The nanobody in this study covers a largely helical patch on a phage gp6-like head-tail connector protein from Bacillota. Leucine, isoleucine and aromatic side chains form a hydrophobic middle, with acidic residues along its edges and a polar loop to one side.

Target sequence: MLTIEEVKQYLHLDSDAEDDYLRILILLAGEMCENYTRLAMPDELPESYKQAMLVCIGYFFEQRDGTKNGVPSIFYTLLRPYRKAAF

Starting nanobody: EVQLVESGGGLVQAGESLRLSCAASGSISDFGVVGWYRQPPGKQREGVAAIAGGGPTGYAESVKGRFAISKANAKNTVYLQMNSLRPEDTAVYYCKVHGSSGDYWGQGTQVTVSS

Predicted complex (target, then binder):
């Protein structure tokens, strides 16, 4: 699982001031990953899956002004190998 | 300045439903992510559900399939529909707005679920 410490490392945060926000951003990122892959989140996250979550979290963390949909396109590229085919 | 008013809490029996509301007063020009949090008796506050400005939602594993977060932008209000309530859902529930001009908390509303 992605830990709050890993998220703080990614964002270069040195304090606990944003911990509540980071915890709910992890929830958001997880749901976005599961929606795209059409599969439940794996117990052990591959590195590219973890990177996709981090990219998503970073986007929401920086875009606090009610920005439109549009996580960076790399999010989808990182998750594509894990996506269940749909017909 | 933004003020948040939570409502909808109460005492219910296990299996029943409640809908919590979080109404924002004043203008939120930088509305980003709204979260629902809860603090069970004697435990640390935990994240329950979140909704982003563009619509994506997320849920804690313990509430998936039972709780639904939504918003009504015209009413400046966020909702948490809580179904199939369990005694372990007993907590004070808080909403929080995460905006670029600052973070804003509601005062909390008590939810008590008896068996």
């Amino acid at each position: 699982m992605l830990t709050i410490e890993e998220v703080k490392q990614y964002l270069h945060l040195d304090s606990d001031a944003e911990d509540d926000y980071l915890r709910i951003l992890i929830l958001l990122a997880g749901e976005m990953c599961e929606n795209y892959t059409r599969l439940a989140m794996p117990d052990e996250l591959p590195e590219s899956y973890k990177q996709a979550m981090l990219v998503c979290i970073g986007y929401f963390f920086e875009q606090r002004d009610g920005t439109k949909n549009g996580v960076p396109s790399i999010f989808y590229t990182l998750l594509r190998p894990y996506r269940k085919a749909a017909f | 300045e933004v003020q948040l008013v939570e409502s909808g809490g109460g005492l219910v029996q296990a299996g029943e439903s409640l809908r919590l509301s979080c109404a924002a007063s004043g203008s939120i020009s930088d509305f980003g992510v709204v979260g629902w949090y809860r603090q069970p008796p004697g435990k640390q506050r935990e994240g329950v559900a979140a909704i982003a400005g563009g619509g994506p939602t997320g849920y804690a594993e313990s509430v998936k399939g039972r709780f639904a977060i939504s918003k009504a932008n015209a009413k400046n209000t966020v909702y948490l529909q809580m179904n199939s309530l369990r005694p372990e859902d007993t907590a004070v529930y808080y909403c929080k707005v995460h905006g670029s001009s600052g973070d804003y908390w509601g005062q909390g509303t008590q939810v008590t679920v008896s068996s």

Numbering runs sequentially along each chain, without an antibody numbering scheme. Every structure and change in binding described here is computed, and none is measured. Each candidate adds mutations to the parent, the best nanobody so far, and is compared with it.

## Candidate 1: D30Y and G58L

What happens with tyrosine at CDR1 position 30 and leucine at CDR2 position 58?

Prediction: Binding is expected to be far weaker. In the parent, Asp30 grazes the target's Arg64–Gly66 loop, and Gly58 lies lightly against target Leu27, Leu28 and Glu31. The candidate has no reliable pose, so its contacts cannot show which mutation is responsible.

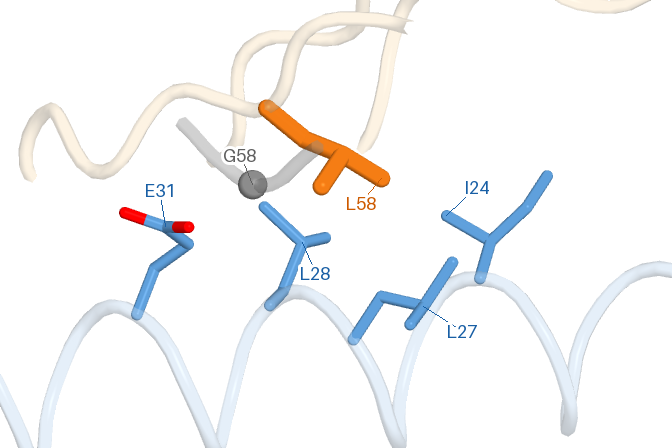
G58L near target Ile24, Leu27, Leu28 and Glu31, with the old side chain in gray, the new one in orange and target residues in blue. Only one of the repeated predictions is pictured each time, with dashes for its possible hydrogen bonds; the text goes by what most predictions agree on, which may be fewer bonds.

## Candidate 2: G32Q and A52D

How do glutamine in CDR1 and aspartate in CDR2 fare?

Prediction: The modelled interface deteriorates sharply, leaving no dependable pose. The parent's Gly32 skims target Arg64 and Gly66, while Ala52 packs against target Phe60. A charge against that aromatic ring could be costly, though crowding by glutamine is also possible.

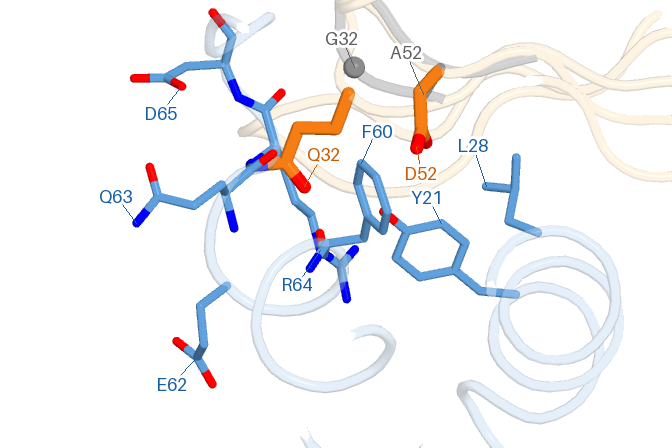
A52D and G32Q, overlaid on the parent's pose, near target Leu28, Phe60 and Arg64.

## Candidate 3: H98L

What does leucine do in place of CDR3's histidine?

Prediction: Predicted affinity falls. His98 rests on target Tyr21 and Ile24, whereas leucine keeps only Tyr21. A more hydrophobic side chain does not necessarily make more hydrophobic contact.

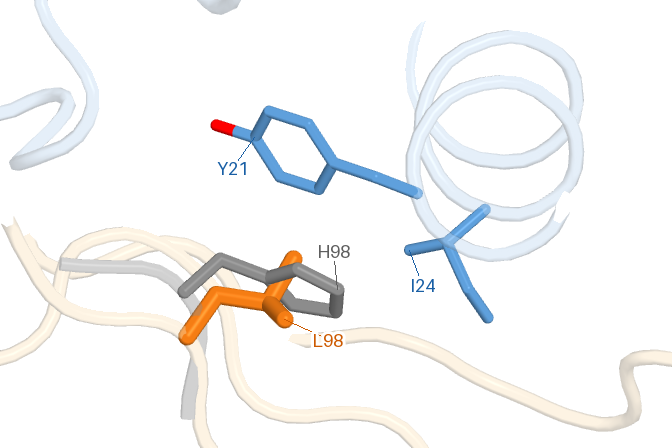
H98L beside target Tyr21 and Ile24.

## Candidate 4: T57V

Does swapping this CDR2 threonine's hydroxyl for a methyl matter?

Prediction: Predicted binding is about the same. Both side chains only brush target Leu28 and Glu31, so the hydroxyl seems to contribute little. The parent stays.

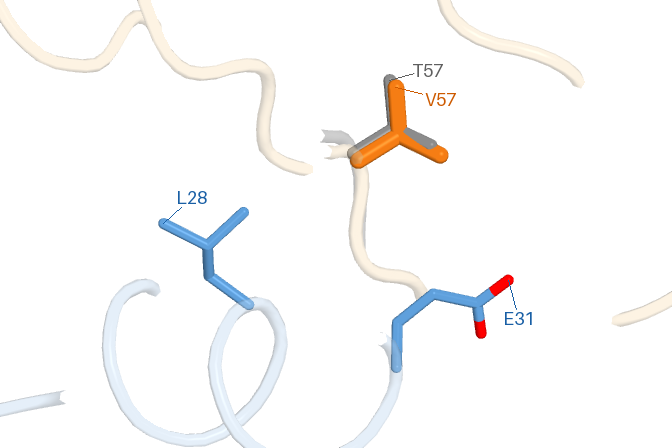
T57V near target Leu28 and Glu31.

## Candidate 5: S100D

What comes of a negative charge at CDR3 position 100?

Prediction: The modelled interface holds steady. Ser100 hardly reaches target Arg64. Aspartate packs against it but also approaches the like charge of target Asp65, so gain and cost may cancel. The mutation is not kept.

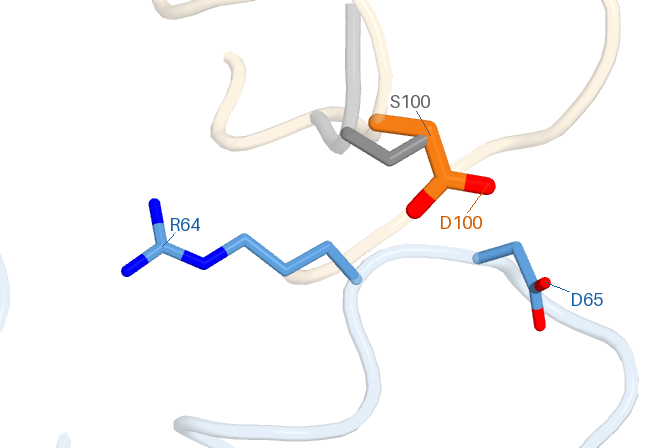
S100D near target Arg64 and Asp65.

## Candidate 6: Y59N

How does a small amide compare with tyrosine at CDR2 position 59?

Prediction: Predicted binding is stronger. Tyr59 makes only glancing contact with target Leu27 and Glu31. Asn59 hydrogen-bonds to Glu31 through both backbone and side chain, its amide being a natural donor for a carboxylate.

Elsewhere, the binder's Val33 gains packing on target Phe60, and its Ala60 on target Leu27, suggesting a closer fit overall. This candidate becomes the parent.

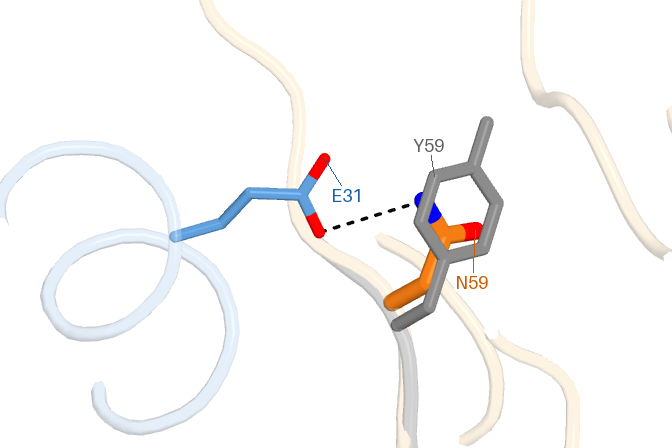
Y59N beside target Glu31.

## Candidate 7: G35S and G58Y

What if glycines in CDR1 and CDR2 become serine and tyrosine?

Prediction: Predicted affinity drops steeply, and no convincing pose emerges. The parent's Gly35 just meets target Ile24, and Gly58 skims target Leu27, Leu28 and Glu31. Light contact from a glycine need not mean spare room, although the two mutations cannot be separated here.

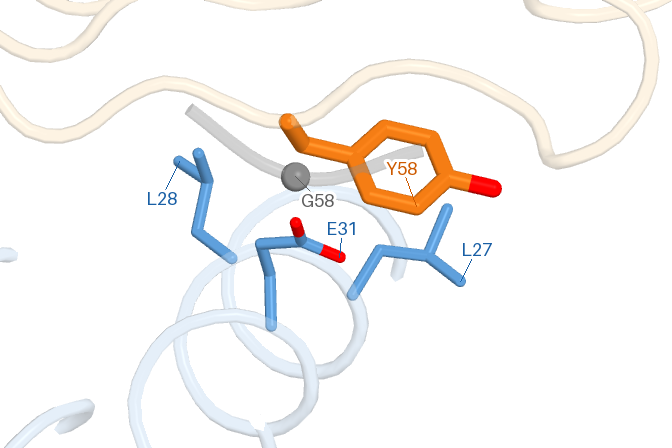
G58Y near target Leu27, Leu28 and Glu31.

## Candidate 8: T57S and N59Y

What follows from serine at CDR2 position 57 with tyrosine back at 59?

Prediction: The modelled interface deteriorates. Ser57, like threonine, scarcely touches target Leu28 and Glu31, while Tyr59 gives up asparagine's hydrogen bonds to Glu31. That loss is the likelier cause, since it undoes the earlier gain.

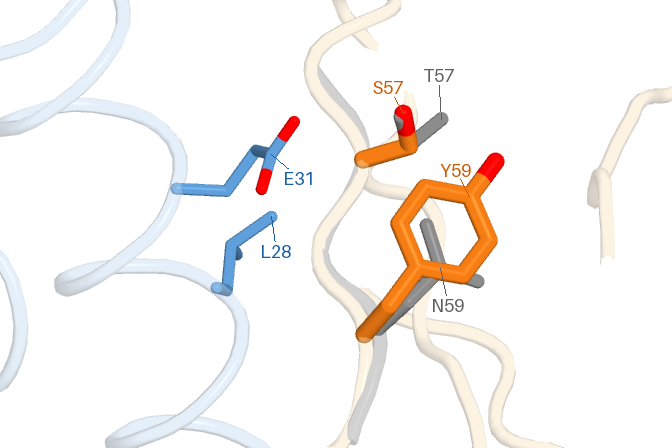
N59Y and T57S near target Leu28 and Glu31.

## Candidate 9: G32E

How does glutamate fare in CDR1, near the target's Arg64?

Prediction: Predicted binding weakens. In this parent, Gly32 forms a backbone-to-backbone hydrogen bond with target Arg64. Glu32 loses that bond without gaining a salt bridge, and the binder's Val33 slips off target Phe60. Glycine may be what lets the two backbones approach.

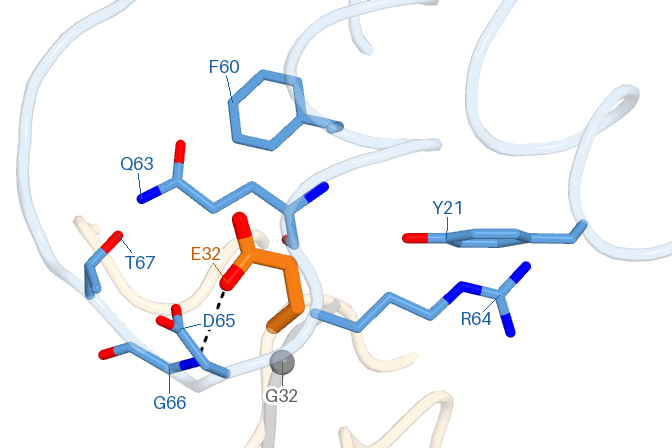
G32E near target Tyr21, Phe60 and the Gln63–Thr67 stretch.

## Candidate 10: G53N and H98D

What do asparagine in CDR2 and aspartate in CDR3 do together?

Prediction: Predicted affinity rises. Where Gly53 merely brushes target Gly66, Asn53 hydrogen-bonds to its backbone. Asp98 keeps histidine's contact with target Tyr21, loses Ile24 and sits near the like charge of target Glu18.

The binder's Val33 gains packing on target Leu25 and Leu28, and Ala52 on Leu28. In CDR3, Ser100 stops packing on target Arg64, and Asp103 is no longer close to target Glu18. Neither mutation can take sole credit, and both enter the new parent.

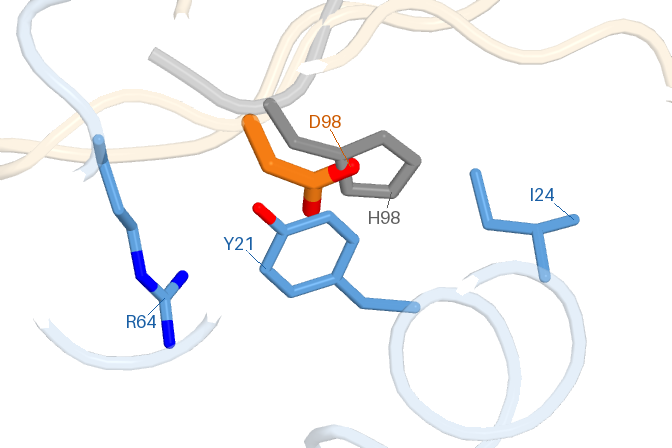
H98D near target Tyr21, Ile24 and Arg64.

## Candidate 11: S100K

What about a positive charge at CDR3 position 100?

Prediction: Predicted affinity is essentially unchanged. Ser100 grazes target Arg64 and Asp65, and lysine forms a salt bridge with Asp65. Competition from water may leave that pairing worth little, so serine stays.

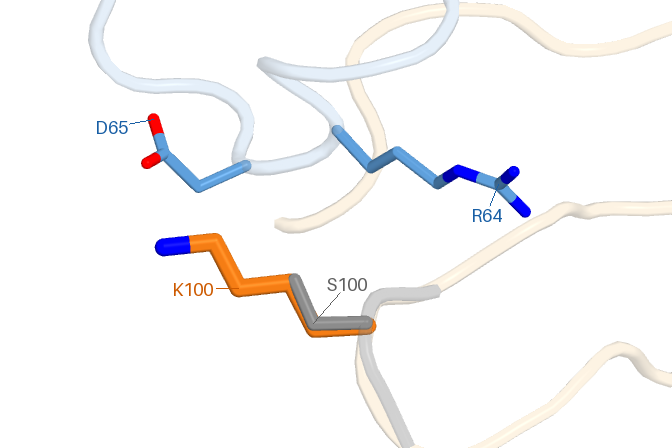
S100K near target Arg64 and Asp65.

## Candidate 12: V33E and N59H

How does the binder respond to glutamate in CDR1 and histidine in CDR2?

Prediction: Modelled binding is much weaker, with no trustworthy pose. The parent's Val33 nestles among target Tyr21, Leu25, Leu28 and Phe60, an unfavorable place to bury a charge. Replacing Asn59 also puts the hydrogen bonds to target Glu31 at risk, so either mutation could contribute.

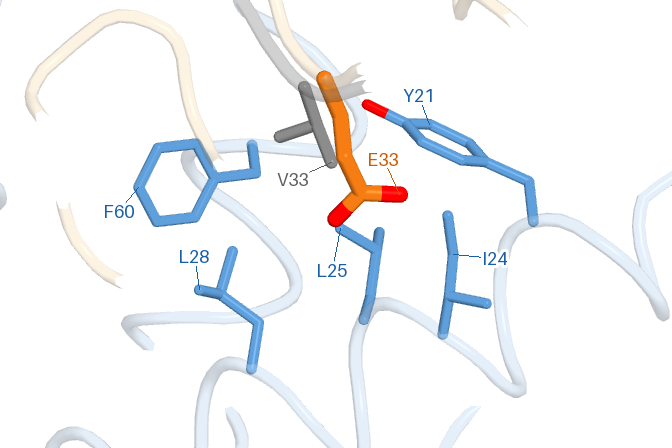
V33E, overlaid on the parent's pose, among target Tyr21, Ile24, Leu25, Leu28 and Phe60.

## Candidate 13: N59D

What if the amide at CDR2 position 59 becomes a carboxylate?

Prediction: Predicted affinity plunges, and the model cannot place the binder with confidence. Asn59 hydrogen-bonds to target Glu31. Aspartate is nearly the same shape but lacks the side-chain donor and would bring two negative charges together, which probably explains the loss.

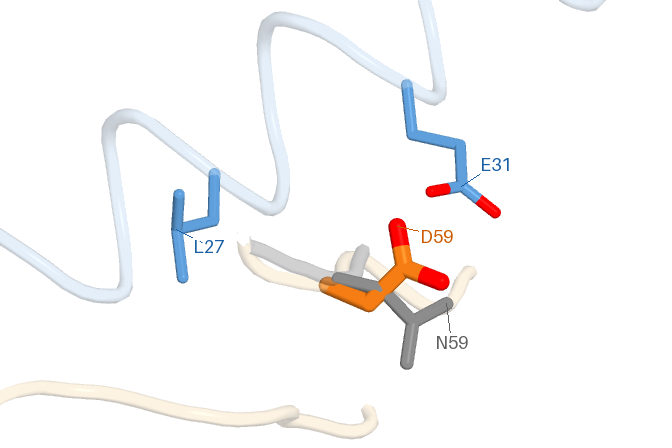
N59D, overlaid on the parent's pose, near target Leu27 and Glu31.

## Candidate 14: P56R and D98E

What is the effect of arginine in CDR2 with a longer acid in CDR3?

Prediction: The modelled interface deteriorates badly, and the pose becomes uncertain. The parent's Pro56 packs on target Met32, and Asp98 touches target Tyr21 near Glu18. Arginine would replace a compact, rigid contact with a long, charged one, but glutamate may share the blame.

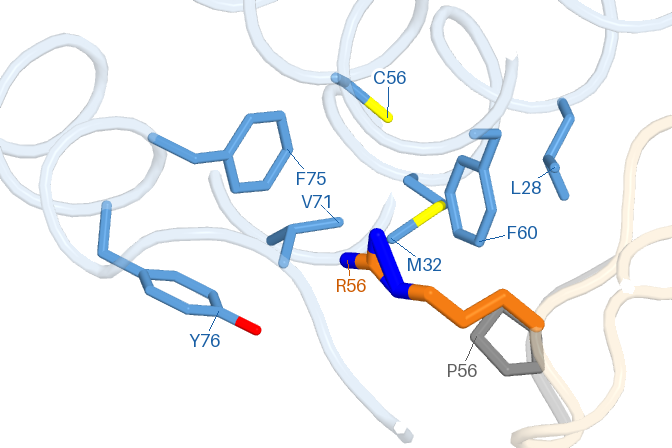
P56R, overlaid on the parent's pose, near target Leu28, Met32 and Phe60.

## Candidate 15: A50V and D98L

How do more hydrophobic residues at CDR2 position 50 and CDR3 position 98 perform?

Prediction: Predicted binding is far weaker. Ala50 packs on target Ile24, and valine adds Leu28, but the binder's Val33 loses its own contact with Leu28. Leu98 keeps target Tyr21 and removes the charge near Glu18. These modest shifts do not explain so large a loss.

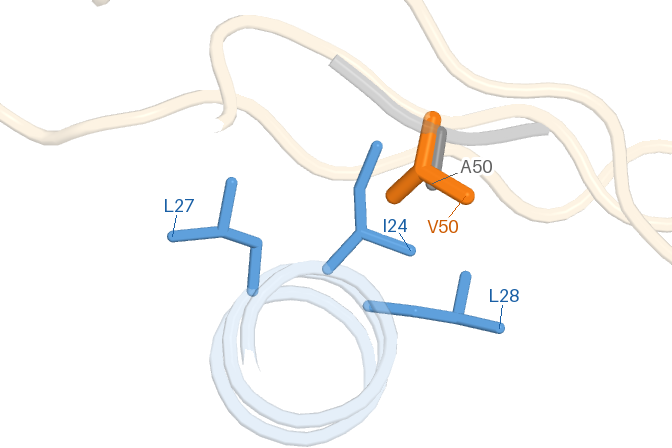
A50V beside target Ile24, Leu27 and Leu28.

## Candidate 16: D30R and N59R

What happens with arginines at CDR1 position 30 and CDR2 position 59?

Prediction: The modelled interface improves. Asp30 only skirts the target's Arg64–Gly66 loop, whereas Arg30 makes a backbone-to-backbone hydrogen bond with Gly66. Arg59 keeps the backbone hydrogen bond to target Glu31 and turns the side-chain interaction into a salt bridge, complementing its negative charge. Either may drive the gain, and both are carried forward.

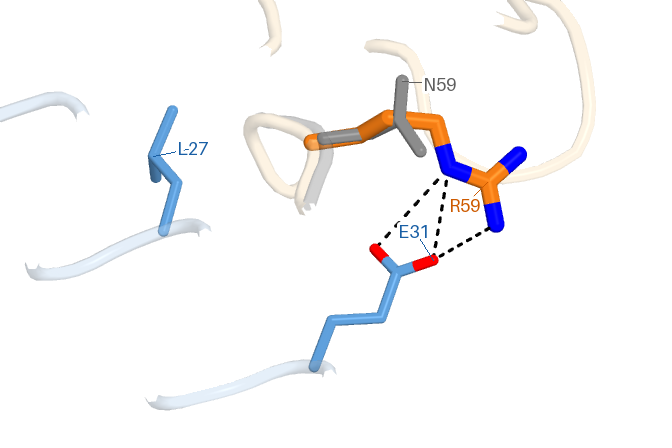
N59R beside target Leu27 and Glu31.

## Candidate 17: S29G and F31Y

Does it matter if CDR1 loses a serine side chain and gains a tyrosine hydroxyl?

Prediction: Modelled binding stays roughly level. Before and after, position 29 just brushes target Gly66, and position 31 brushes Arg64 and Gly66. Neither side chain seems much involved, and the parent is retained.

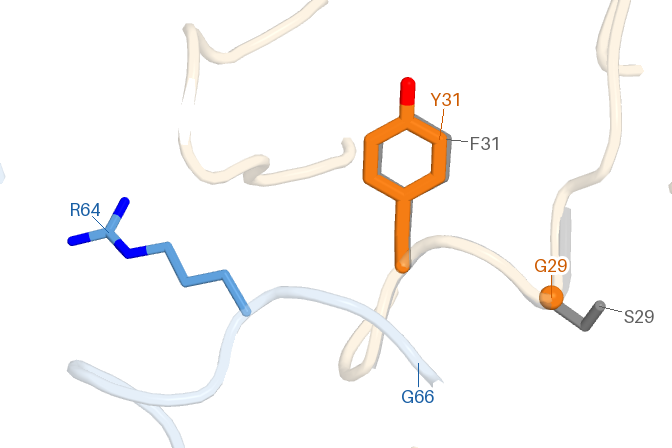
F31Y and S29G near target Arg64 and Gly66.

## Candidate 18: R59Y

How does the original tyrosine compare with arginine at CDR2 position 59?

Prediction: Predicted affinity falls sharply. Arginine's salt bridge and backbone hydrogen bond to target Glu31 give way to faint contact with Leu27 and Glu31, and the binder's Ala60 no longer packs on Leu27. As a lone mutation, this shows how much position 59 matters in the model.

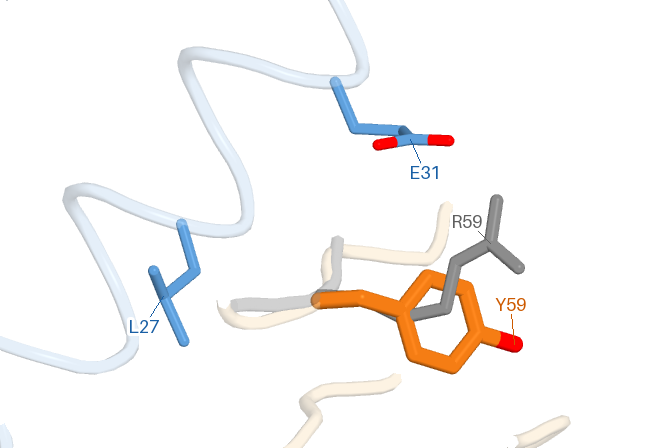
R59Y near target Leu27 and Glu31.

## Candidate 19: G58L

What does leucine at CDR2 position 58 do on its own?

Prediction: Binding is computed to be much weaker, with no credible pose. Gly58 lies lightly over target Leu27, Leu28 and Glu31. Every candidate with a bulky residue here fares similarly, suggesting either too little room against the helix or a backbone shape that needs glycine.

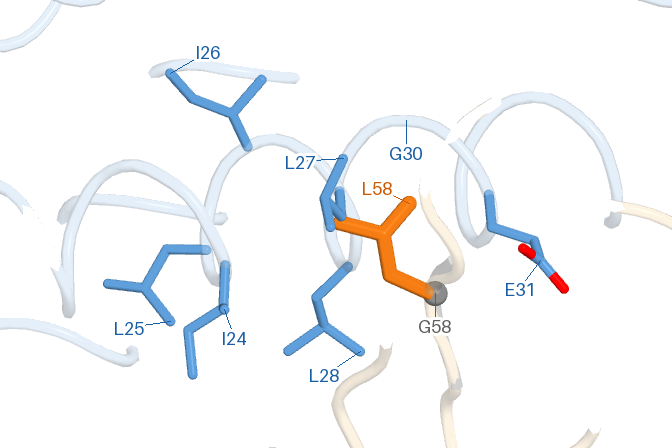
G58L, overlaid on the parent's pose, near target Ile24, Leu27, Leu28 and Glu31.

## The resulting design

Candidate 16 is the best overall. It differs from the start by D30R, G53N, Y59R and H98D, and has a confidently modelled interface with far stronger predicted binding.

Final nanobody: EVQLVESGGGLVQAGESLRLSCAASGSISRFGVVGWYRQPPGKQREGVAAIANGGPTGRAESVKGRFAISKANAKNTVYLQMNSLRPEDTAVYYCKVDGSSGDYWGQGTQVTVSS

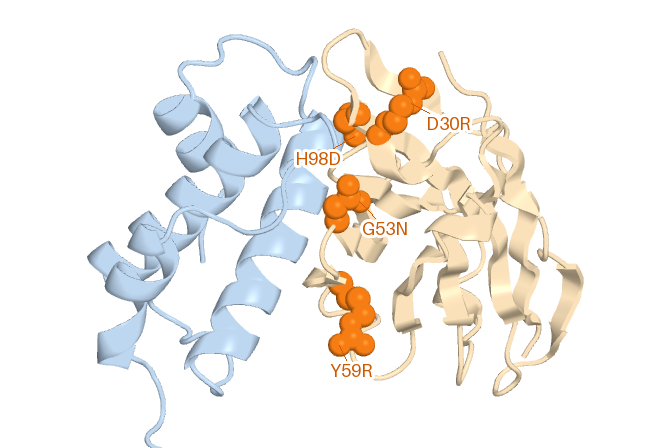
The whole final complex, with the target in pale blue, the binder in pale orange and side chains that differ from the start as orange spheres.

## What this target wants

The predictions favor compact nonpolar side chains over the hydrophobic middle. The binder's Val33, Ala50, Ala52, Pro56 and Ala60 together cover target Tyr21, Ile24, Leu25, Leu27, Leu28, Met32 and Phe60. Candidates that add charge or bulk among these binder residues do poorly in the models, though each also carries a second mutation.

At the acidic edge, the clearest preference is for asparagine or arginine at binder position 59, engaging target Glu31. The framework adds contacts that no candidate tests: Arg45 pairs with target Asp20, Tyr37 and Trp105 pack against it, and Lys64 pairs with target Glu34.

Along the target's loop, the favored design binds backbone, with Gly32 bonding to target Arg64, and Arg30 and Asn53 to target Gly66. Binder positions 29, 31, 57 and 100 appear tolerant of the changes tried. Position 98 rests on target Tyr21, with aspartate retained but never tested alone.

The predictions argue against aspartate or tyrosine at binder position 59, leucine at 98, and replacing the glycines at 32 and 58 with larger residues.